Nanobody substitutions against a phage tail protein

A phenylalanine on a helix is the most distinctive residue of this site on a phage tail protein from Enterobacteriaceae. The site also takes in a second phenylalanine and several strands that mix hydrophobic and charged side chains.

Target sequence: MRHFTSNQVDTFLNAFGEPITYGESTFRAILDVRPVVIEGTEGLIEDEETFLSSKSIDISGLNLSIGSQLIVRGTDYTVYRIYNDLSGVIEIYIRVTIAGLIP

Starting nanobody: QVQLVESGGGSVQAGGSLRLSCAASGSISSIRLVGWFRQAPGKEREGVAALVLSLNLPYYANSVKGRFTVSLDNAKNTVYLQMNSLKPEDTALYYCAAFLSPRGLYEGGLKADYWGQGTQVTVSA

A model of the two together, with the target as the first chain:
């Protein structure tokens, strides 16, 4: 199947997204953070989820998965969740990679 | 619901500056991004700039990078578009739009959840 429409939309996205590096490949995404409430040792605490929103077609050939490492704005991140509701947009949840520390 | 009101449009000579304002009111806590869009007569609407509110993180169209700056005043619930070094090609009706999800931007901004009525910017040679 040809992706003419995707290429035309990508011209717009190139203006609003930023390049994300995965190995030798690059894809564009919009970076965002949302608040969450999690259960801590002393009750509920507020925390944040960092995520990238991208077109699913732009990453479909990259074999992106949980545990994949990305470079975002020069910082190494590890993917811990991927959410695809089949809308054509995929959310990739990331945390800063801490060397030598097991999650 | 969310209401958006643009202001700050007008006429200037090439090389001049204008600052557009987008004041938001209503149920604004769910807004993830605010985008600026423009449409010249006979042309398609195009994206100009966007601001991810959680991170105060701006994105710009290539045609305006280095000349336009988007910013947020949390106290006034207002997003600004500072337009410097204006060119005749910047002449357009400028709209702000609010998005509850970044997904709307992938549809060329056509899926914005709320729109303002627009403010005219005219740049003479």
């Amino acid at each position: 199947m040809r992706h003419f429409t995707s290429n035309q939309v990508d011209t717009f996205l190139n203006a609003f997204g930023e390049p994300i590096t995965y190995g030798e490949s690059t894809f564009r995404a919009i970076l965002d953070v949302r608040p969450v409430v999690i259960e801590g040792t002393e009750g509920l605490i507020e925390d944040e989820e960092t995520f990238l929103s991208s077109k699913s077609i732009d990453i479909s050939g990259l074999n992106l998965s949980i545990g994949s490492q990305l470079i975002v704005r020069g910082t190494d991140y590890t993917v811990y969740r991927i959410y695809n509701d089949l809308s054509g947009v995929i959310e990739i949840y990331i945390r800063v990679t801490i060397a030598g520390l097991i999650p | 619901q969310v209401q958006l009101v643009e202001s700050g449009g007008g006429s200037v000579q090439a090389g001049g500056s204008l600052r557009l304002s987008c004041a938001a009111s209503g149920s604004i806590s769910s807004i993830r991004l605010v985008g600026w869009f423009r449409q010249a007569p006979g042309k398609e609407r195009e994206g100009v700039a966007a601001l991810v509110l959680s991170l105060n993180l701006p994105y710009y169209a290539n045609s305006v990078k280095g000349r336009f700056t988007v910013s947020l005043d949390n106290a006034k619930n207002t997003v600004y578009l500072q337009m410097n070094s204006l060119k005749p090609e910047d002449t357009a009706l400028y709209y702000c739009a609010a998005f509850l999800s970044p997904r709307g931007l992938y549809e060329g901004g056509l899926k914005a959840d709320y729109w303002g009525q627009g403010t005219q910017v005219t740049v003479s040679a």

All structures and binding outcomes here are computed, not measured. Numbering runs sequentially along each chain, with no antibody scheme. Target residues are labelled as such, and all others belong to the nanobody.

Trial 1. In CDR2, Val52 rests on target Asp32. Tyr59 lies against target Phe16, Gly17, Glu18 and Ile30, and hydrogen-bonds to the target's Glu18 and Leu31 backbone. Does V52P+Y59E gain or lose affinity compared with the starting design?

Prediction: It loses a great deal, and no reliable pose emerges. Glutamate probably forfeits the ring's packing while bringing negative charge toward target Glu18, and proline may distort the loop.

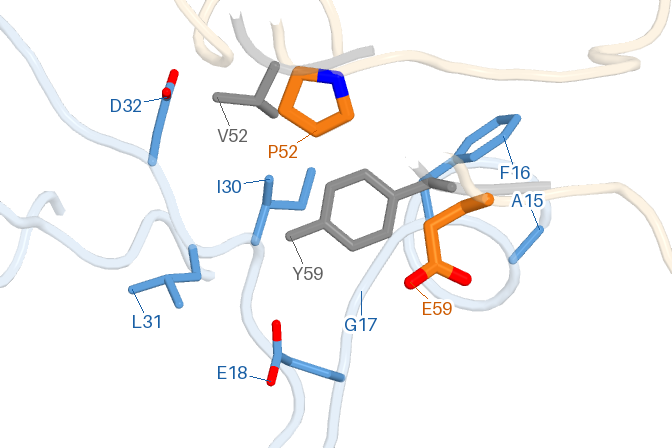
Y59E and V52P near target Phe16, Glu18, Ile30 and Asp32, with old side chains gray, new ones orange and target residues blue. Only one of the repeated predictions is pictured each time, with dashes for its possible hydrogen bonds; some don't hold up in repeat predictions, and the text doesn't count them.

Trial 2. Val52 touches target Asp32, while Arg103 in CDR3 hydrogen-bonds to target Ser87 and leans on target Val89. Can I order V52I+R103S without worrying about losing binding?

Prediction: No, binding likely drops sharply. The nanobody cannot be placed with confidence. Isoleucine's extra carbon may crowd position 52, though the pair does not isolate that effect.

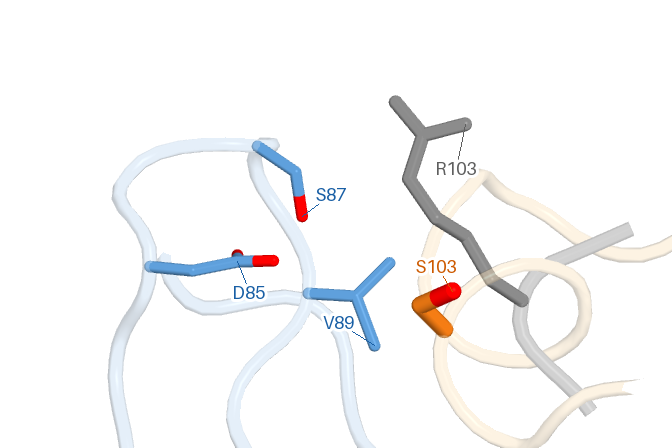
R103S laid onto the earlier pose, beside target Asp85, Ser87 and Val89.

Trial 3. In CDR2, Leu55 covers target Leu31, Asp32 and Val33, and Leu57 meets target Leu31 and Arg73. Is L55R+L57G harmful or helpful to the complex?

Prediction: Very harmful, with no dependable pose. Glycine likely removes the packing against target Leu31 and loosens the loop, while a long, charged arginine may fit this strand poorly.

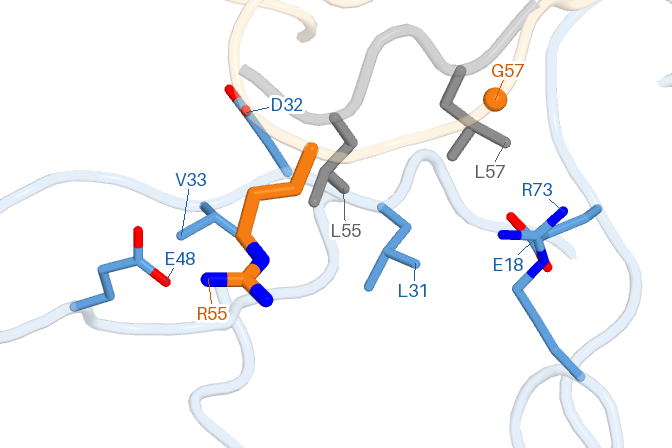
L55R and L57G laid onto the earlier pose, near target Leu31, Asp32, Val33 and Arg73.

Trial 4. Val52 sits against target Asp32, and Leu105 in CDR3 against target Phe16 and Ile30. What's the verdict on V52T+L105E?

Prediction: Favourable, with better modelled binding, and both substitutions are carried forward. Thr52 stays on target Asp32, Glu105 has no stable contact, and the pose shifts. In CDR1, Leu33 reaches target Phe12, and Arg32 trades contacts with target Val33 and Arg34 for packing on target Phe51 and a salt bridge to target Glu91. Ser54 loses its hydrogen bond to target Asp32. Threonine, valine-sized but polar, may suit the neighbouring aspartate, or the gain may come from the rearrangement.

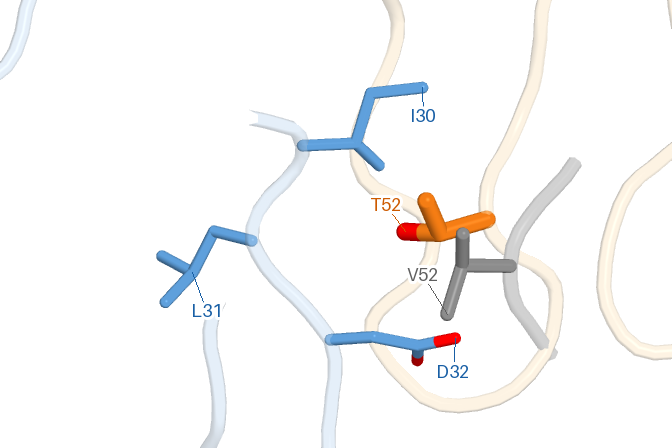
V52T beside target Ile30, Leu31 and Asp32.

Trial 5. Leu55 spans target Leu31, Asp32 and Val33. Arg103 now rests on target Tyr83, close to the positive charge of target Arg34. Does L55A+R103S gain or lose affinity compared with the best design so far?

Prediction: It gains affinity, and both substitutions are kept. Ala55 still touches target Asp32 and Val33, while Ser103 has no lasting partner. Relief of repulsion between the arginines is a plausible reason, though the smaller residue at 55 may contribute.

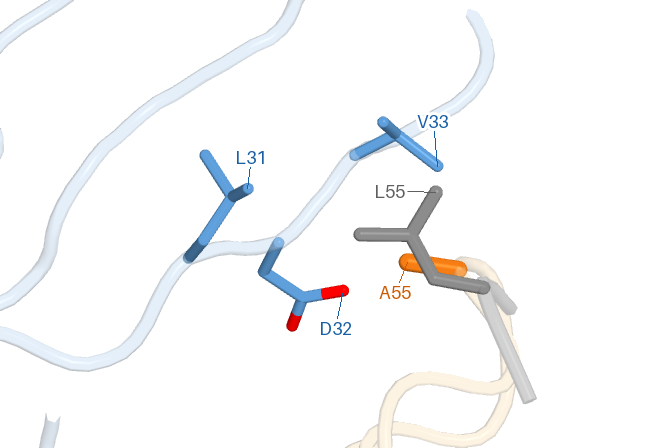
L55A beside target Leu31, Asp32 and Val33.

Trial 6. Ala50 in CDR2 nestles against target Phe12 and Phe16. Leu110 in CDR3 makes a backbone-to-backbone hydrogen bond with target Phe12 and touches target Leu13 and Val89. Can I order A50P+L110I without risking binding?

Prediction: No, binding should fall steeply, and no clear pose is found. Proline removes a backbone hydrogen-bond donor and isoleucine branches close to the main chain, so either could upset the fit around the target helix.

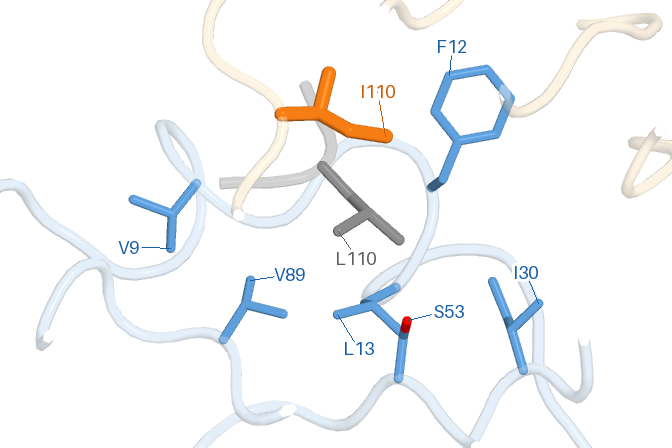
L110I laid onto the earlier pose, near target Phe12, Leu13 and Val89.

Trial 7. Tyr59 holds its patch around target Phe16 and Glu18, and Glu105 now lies near the like charge of target Asp85. Is Y59D+E105R harmful or helpful to the complex?

Prediction: Harmful. The nanobody adopts a different pose, where Asp59 forms a salt bridge with target Arg95, touches target Ile98 and hydrogen-bonds to its backbone. Arg105 only grazes target Glu48 and Tyr77. The new contacts apparently cannot replace those of the tyrosine.

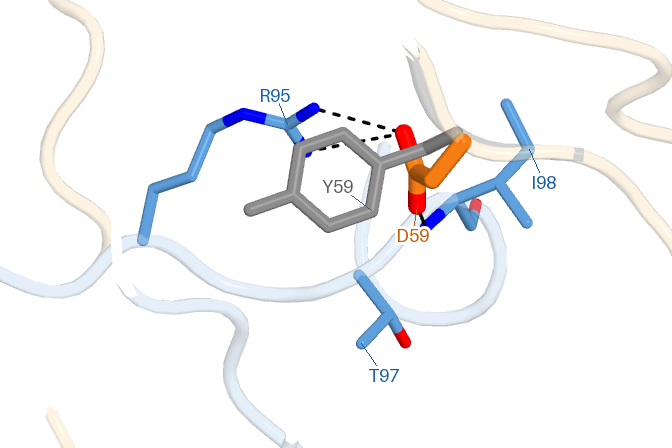
Y59D with the old binder laid onto the new pose, near target Arg95, Thr97 and Ile98.

Trial 8. Thr52 contacts target Asp32, and Ala97 at the base of CDR3 just brushes target Phe12. What's the verdict on T52F+A97V?

Prediction: Unfavourable, with much weaker binding expected and no trustworthy pose. A phenyl ring is probably too bulky for the space threonine fills, and valine may add crowding near the target helix.

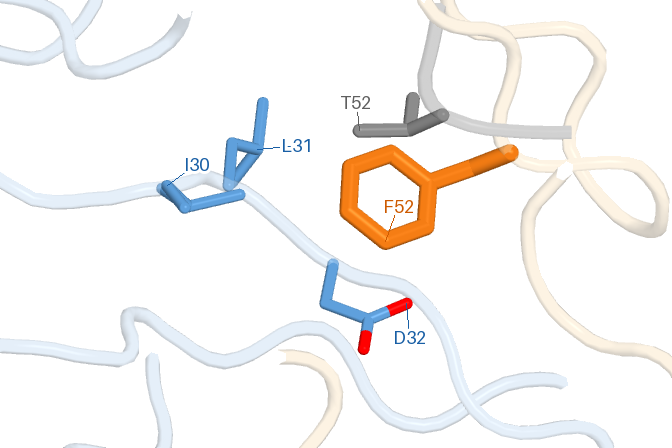
T52F beside target Ile30, Leu31 and Asp32.

Trial 9. Leu33 lies against target Phe12 and Ile30. Tyr106 in CDR3 rests on and hydrogen-bonds to target Glu91, while its backbone bonds to target Asp85. Does L33I+Y106L gain or lose affinity against the best design so far?

Prediction: It loses heavily. In a shifted pose, Ile33 keeps only target Phe12 and Leu106 holds nothing steadily. Framework Phe37 leaves target Phe16, and Leu110 exchanges its backbone bond to target Phe12 for packing. Leucine's lack of a ring and hydroxyl at 106 likely matters, as may the altered branching at 33.

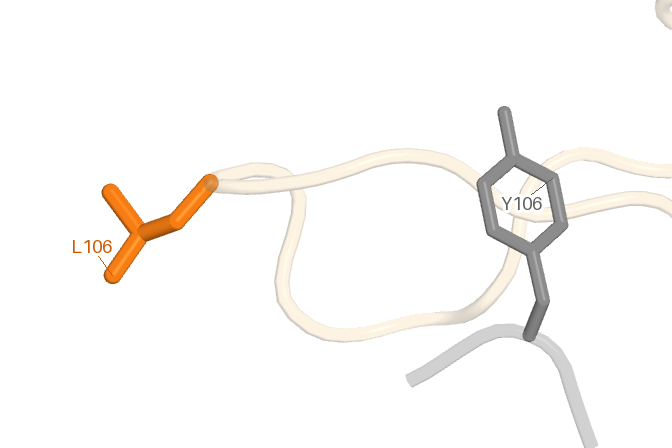
Y106L with the old binder laid onto the new pose and no target residue close enough to draw.

Trial 10. Ala55 touches target Asp32 and Val33, and Ala97 scarcely reaches target Phe12. Can I order A55T+A97L and expect to keep binding?

Prediction: No, binding likely drops a long way. Leu97 does settle on target Phe12, but the pose shifts and Leu33 and Ala50 lose that ring. Thr55 retains only target Val33, where Ser54 swaps packing for a hydrogen bond to the backbone. The added bulk may displace more useful contacts than it creates.

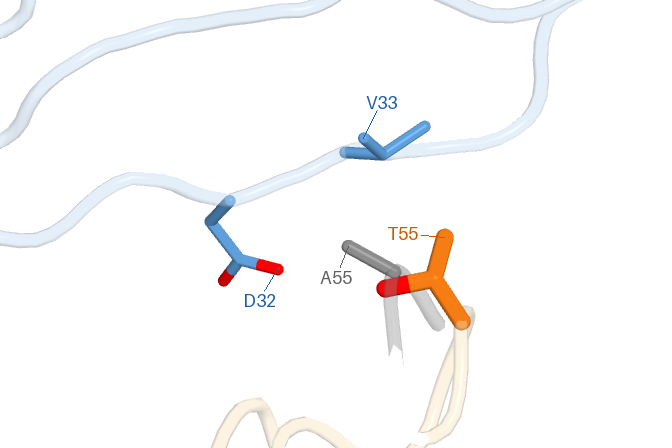
A55T beside target Asp32 and Val33.

Trial 11. Tyr59 lies on target Phe16 and bonds to target Glu18 and Leu31, while Leu110 engages target Phe12, Leu13 and Val89. Is Y59I+L110Y harmful or helpful to the complex?

Prediction: Strongly harmful, leaving the pose uncertain. Isoleucine cannot supply tyrosine's side-chain hydrogen bonds, and a ring at 110 may not fit where leucine does.

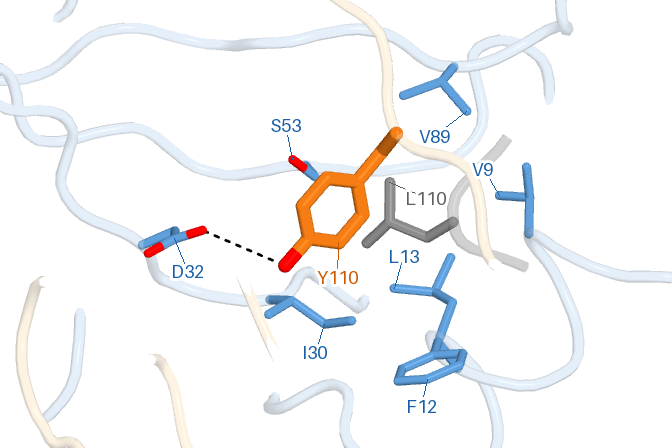
L110Y among target Phe12, Leu13, Ile30 and Val89.

Trial 12. Glu105 sits near target Asp85, and Leu110 tucks against target Leu13 and Val89 while bonding to target Phe12. What's the verdict on E105L+L110M?

Prediction: Unfavourable, with far weaker computed binding and no convincing pose. Removing a like-charge pair might be expected to help, so suspicion falls on the longer, more flexible methionine, though neither substitution is tested alone.

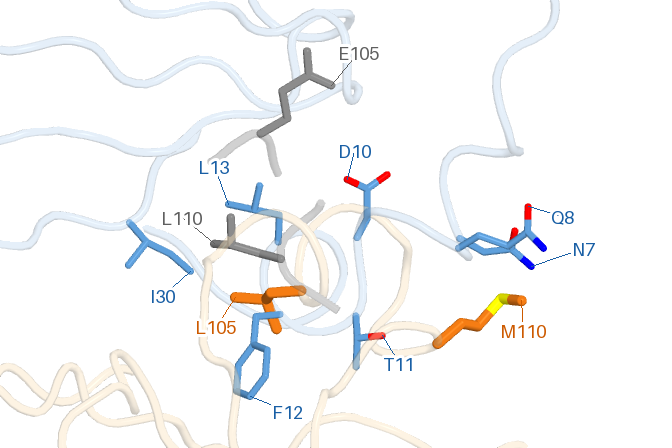
L110M and E105L laid onto the earlier pose, near target Thr11, Phe12, Leu13 and Ile30.

Trial 13. Leu57 leans on target Leu31 and Arg73, and Leu110 on target Leu13 and Val89. Does L57A+L110F gain or lose affinity compared with the best design so far?

Prediction: It loses by a wide margin, and the placement is unreliable. Alanine is probably too short to reach the partners of Leu57, while phenylalanine may overfill the space beside the target helix.

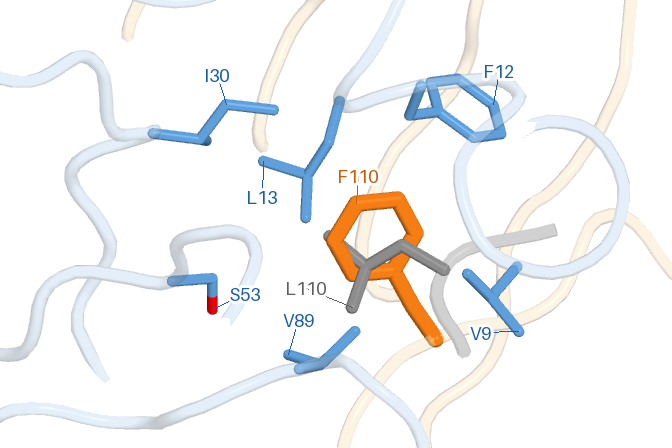
L110F laid onto the earlier pose, near target Phe12, Leu13, Ser53 and Val89.

Trial 14. Glu105 neighbours target Asp85, and Ala112 in CDR3 lightly touches target Thr11 and Phe12. Can I order E105D+A112Y without worrying about binding?

Prediction: No, a large loss is expected. Neither new side chain finds a stable partner, the pose shifts, and Leu110 loses both its backbone bond to target Phe12 and its contact with target Leu13. The bulky tyrosine may push this part of CDR3 off the helix.

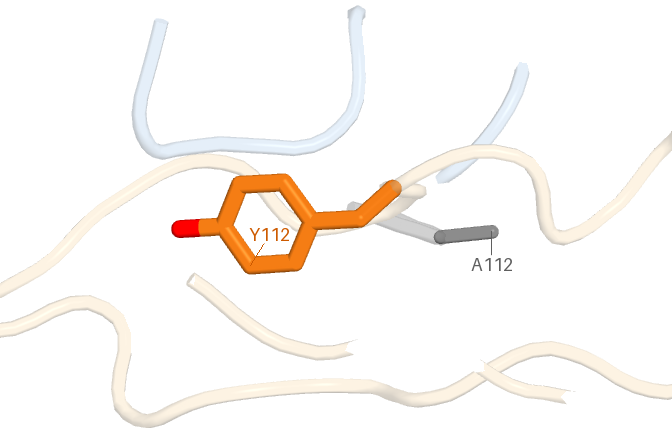
A112Y with the old binder laid onto the new pose and no target residue near enough to draw.

Trial 15. Tyr59 hydrogen-bonds to target Glu18 and Leu31 from its seat by target Phe16, and Tyr106 engages target Asp85 and Glu91. Is Y59V+Y106N harmful or helpful to the complex?

Prediction: Very harmful. Val59 keeps only target Phe16, and Asn106 makes no consistent contact. As the pose shifts, Ala97 gains target Phe12 and Ala50 loses it, while Ser54 leaves target Val33 and Ala55 leaves target Asp32. Both replacements seem too short to combine packing and hydrogen bonding as tyrosine does.

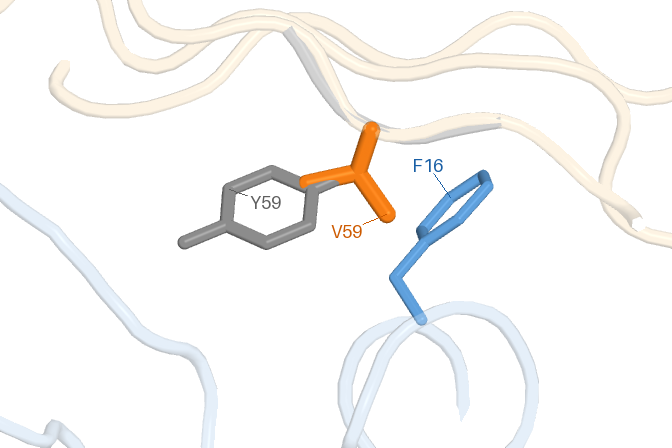
Y59V with the old binder laid onto the new pose, beside target Phe16.

Trial 16. Val34 in CDR1 only skims target Phe12, and Glu107 in CDR3 has no regular partner on the target. What's the verdict on V34Q+E107G?

Prediction: Favourable, as binding should improve, and both substitutions are carried forward. Gln34 still only skims target Phe12, but the Gly107 backbone hydrogen-bonds to target Glu91. Tyr106 gains packing against target Arg34 and Tyr93 and a hydrogen bond to target Glu49. Shedding a negative charge and freeing the backbone may let the loop settle on this acidic patch, although a role for Gln34 cannot be excluded.

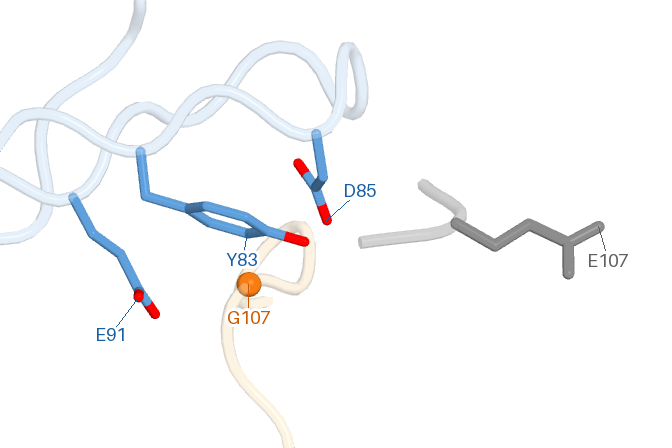
E107G with the old binder laid onto the new pose, near target Tyr83, Asp85 and Glu91.

Trial 17. Tyr59 covers target Phe16, Gly17, Glu18 and Ile30, and Lys111 in CDR3 brushes target Thr11 and Phe12. Does Y59N+K111M gain or lose affinity against the best design so far?

Prediction: It loses a great deal. Asn59 retains only target Phe16, and Met111 reaches target Phe4. The shifted pose takes Arg32 away from the like charge of target Arg34, but also pulls Ala50 off target Phe12 and Ser54 off target Val33. Losing the tyrosine's contacts is the likeliest cause.

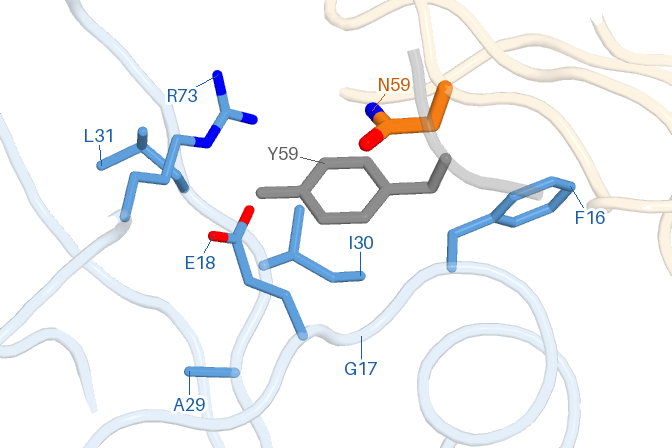
Y59N near target Phe16, Gly17, Glu18, Ile30 and Leu31.

The best design overall comes from trial 16 and carries V34Q+V52T+L55A+R103S+L105E+E107G. It is predicted to bind far better than the start, with a confidently modelled interface.

Final sequence: QVQLVESGGGSVQAGGSLRLSCAASGSISSIRLQGWFRQAPGKEREGVAALTLSANLPYYANSVKGRFTVSLDNAKNTVYLQMNSLKPEDTALYYCAAFLSPSGEYGGGLKADYWGQGTQVTVSA

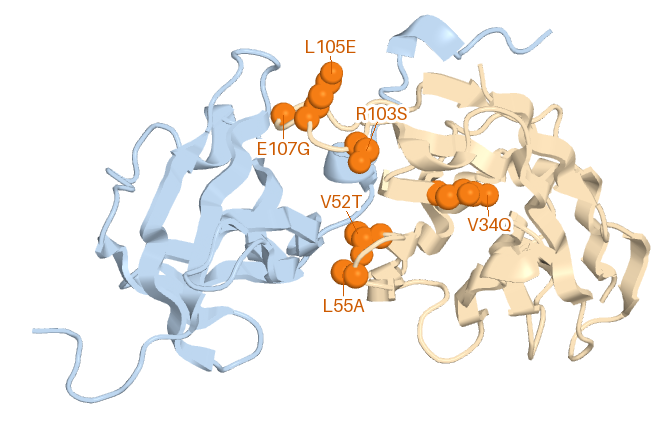
The whole final complex, with the target pale blue, the binder pale orange and side chains that differ from the start as orange spheres.

What does this target want from a binder? Because substitutions come in pairs, each preference is an inference. Around target Phe12, the predictions favor a close hydrophobic fit from Leu33, Phe37, Ala50 and Phe99, with Phe37 and Ala50 also covering target Phe16 and Trp115 resting on target Asp10. They favor leucine at 110, bonded through its backbone to target Phe12 and packed against target Leu13 and Ser53.

Along the target strands, they favor tyrosine at 59 and 106, each supplying both a ring and hydrogen bonding. Arg32 pairs with target Asp32, compact residues at 52, 54 and 55 line target Asp32 and Val33, and Leu57 covers target Leu31. Glycines at 107 and 108 offer backbone hydrogen bonds to target Glu91 and Asp85.

The predictions argue against replacing either tyrosine, reshaping Leu110 even conservatively, shortening Leu57, placing proline at 50 or 52, or adding bulk at 52, 97 or 112. At 103 and 107, they favor small neutral residues over charges that may meet their like on the target.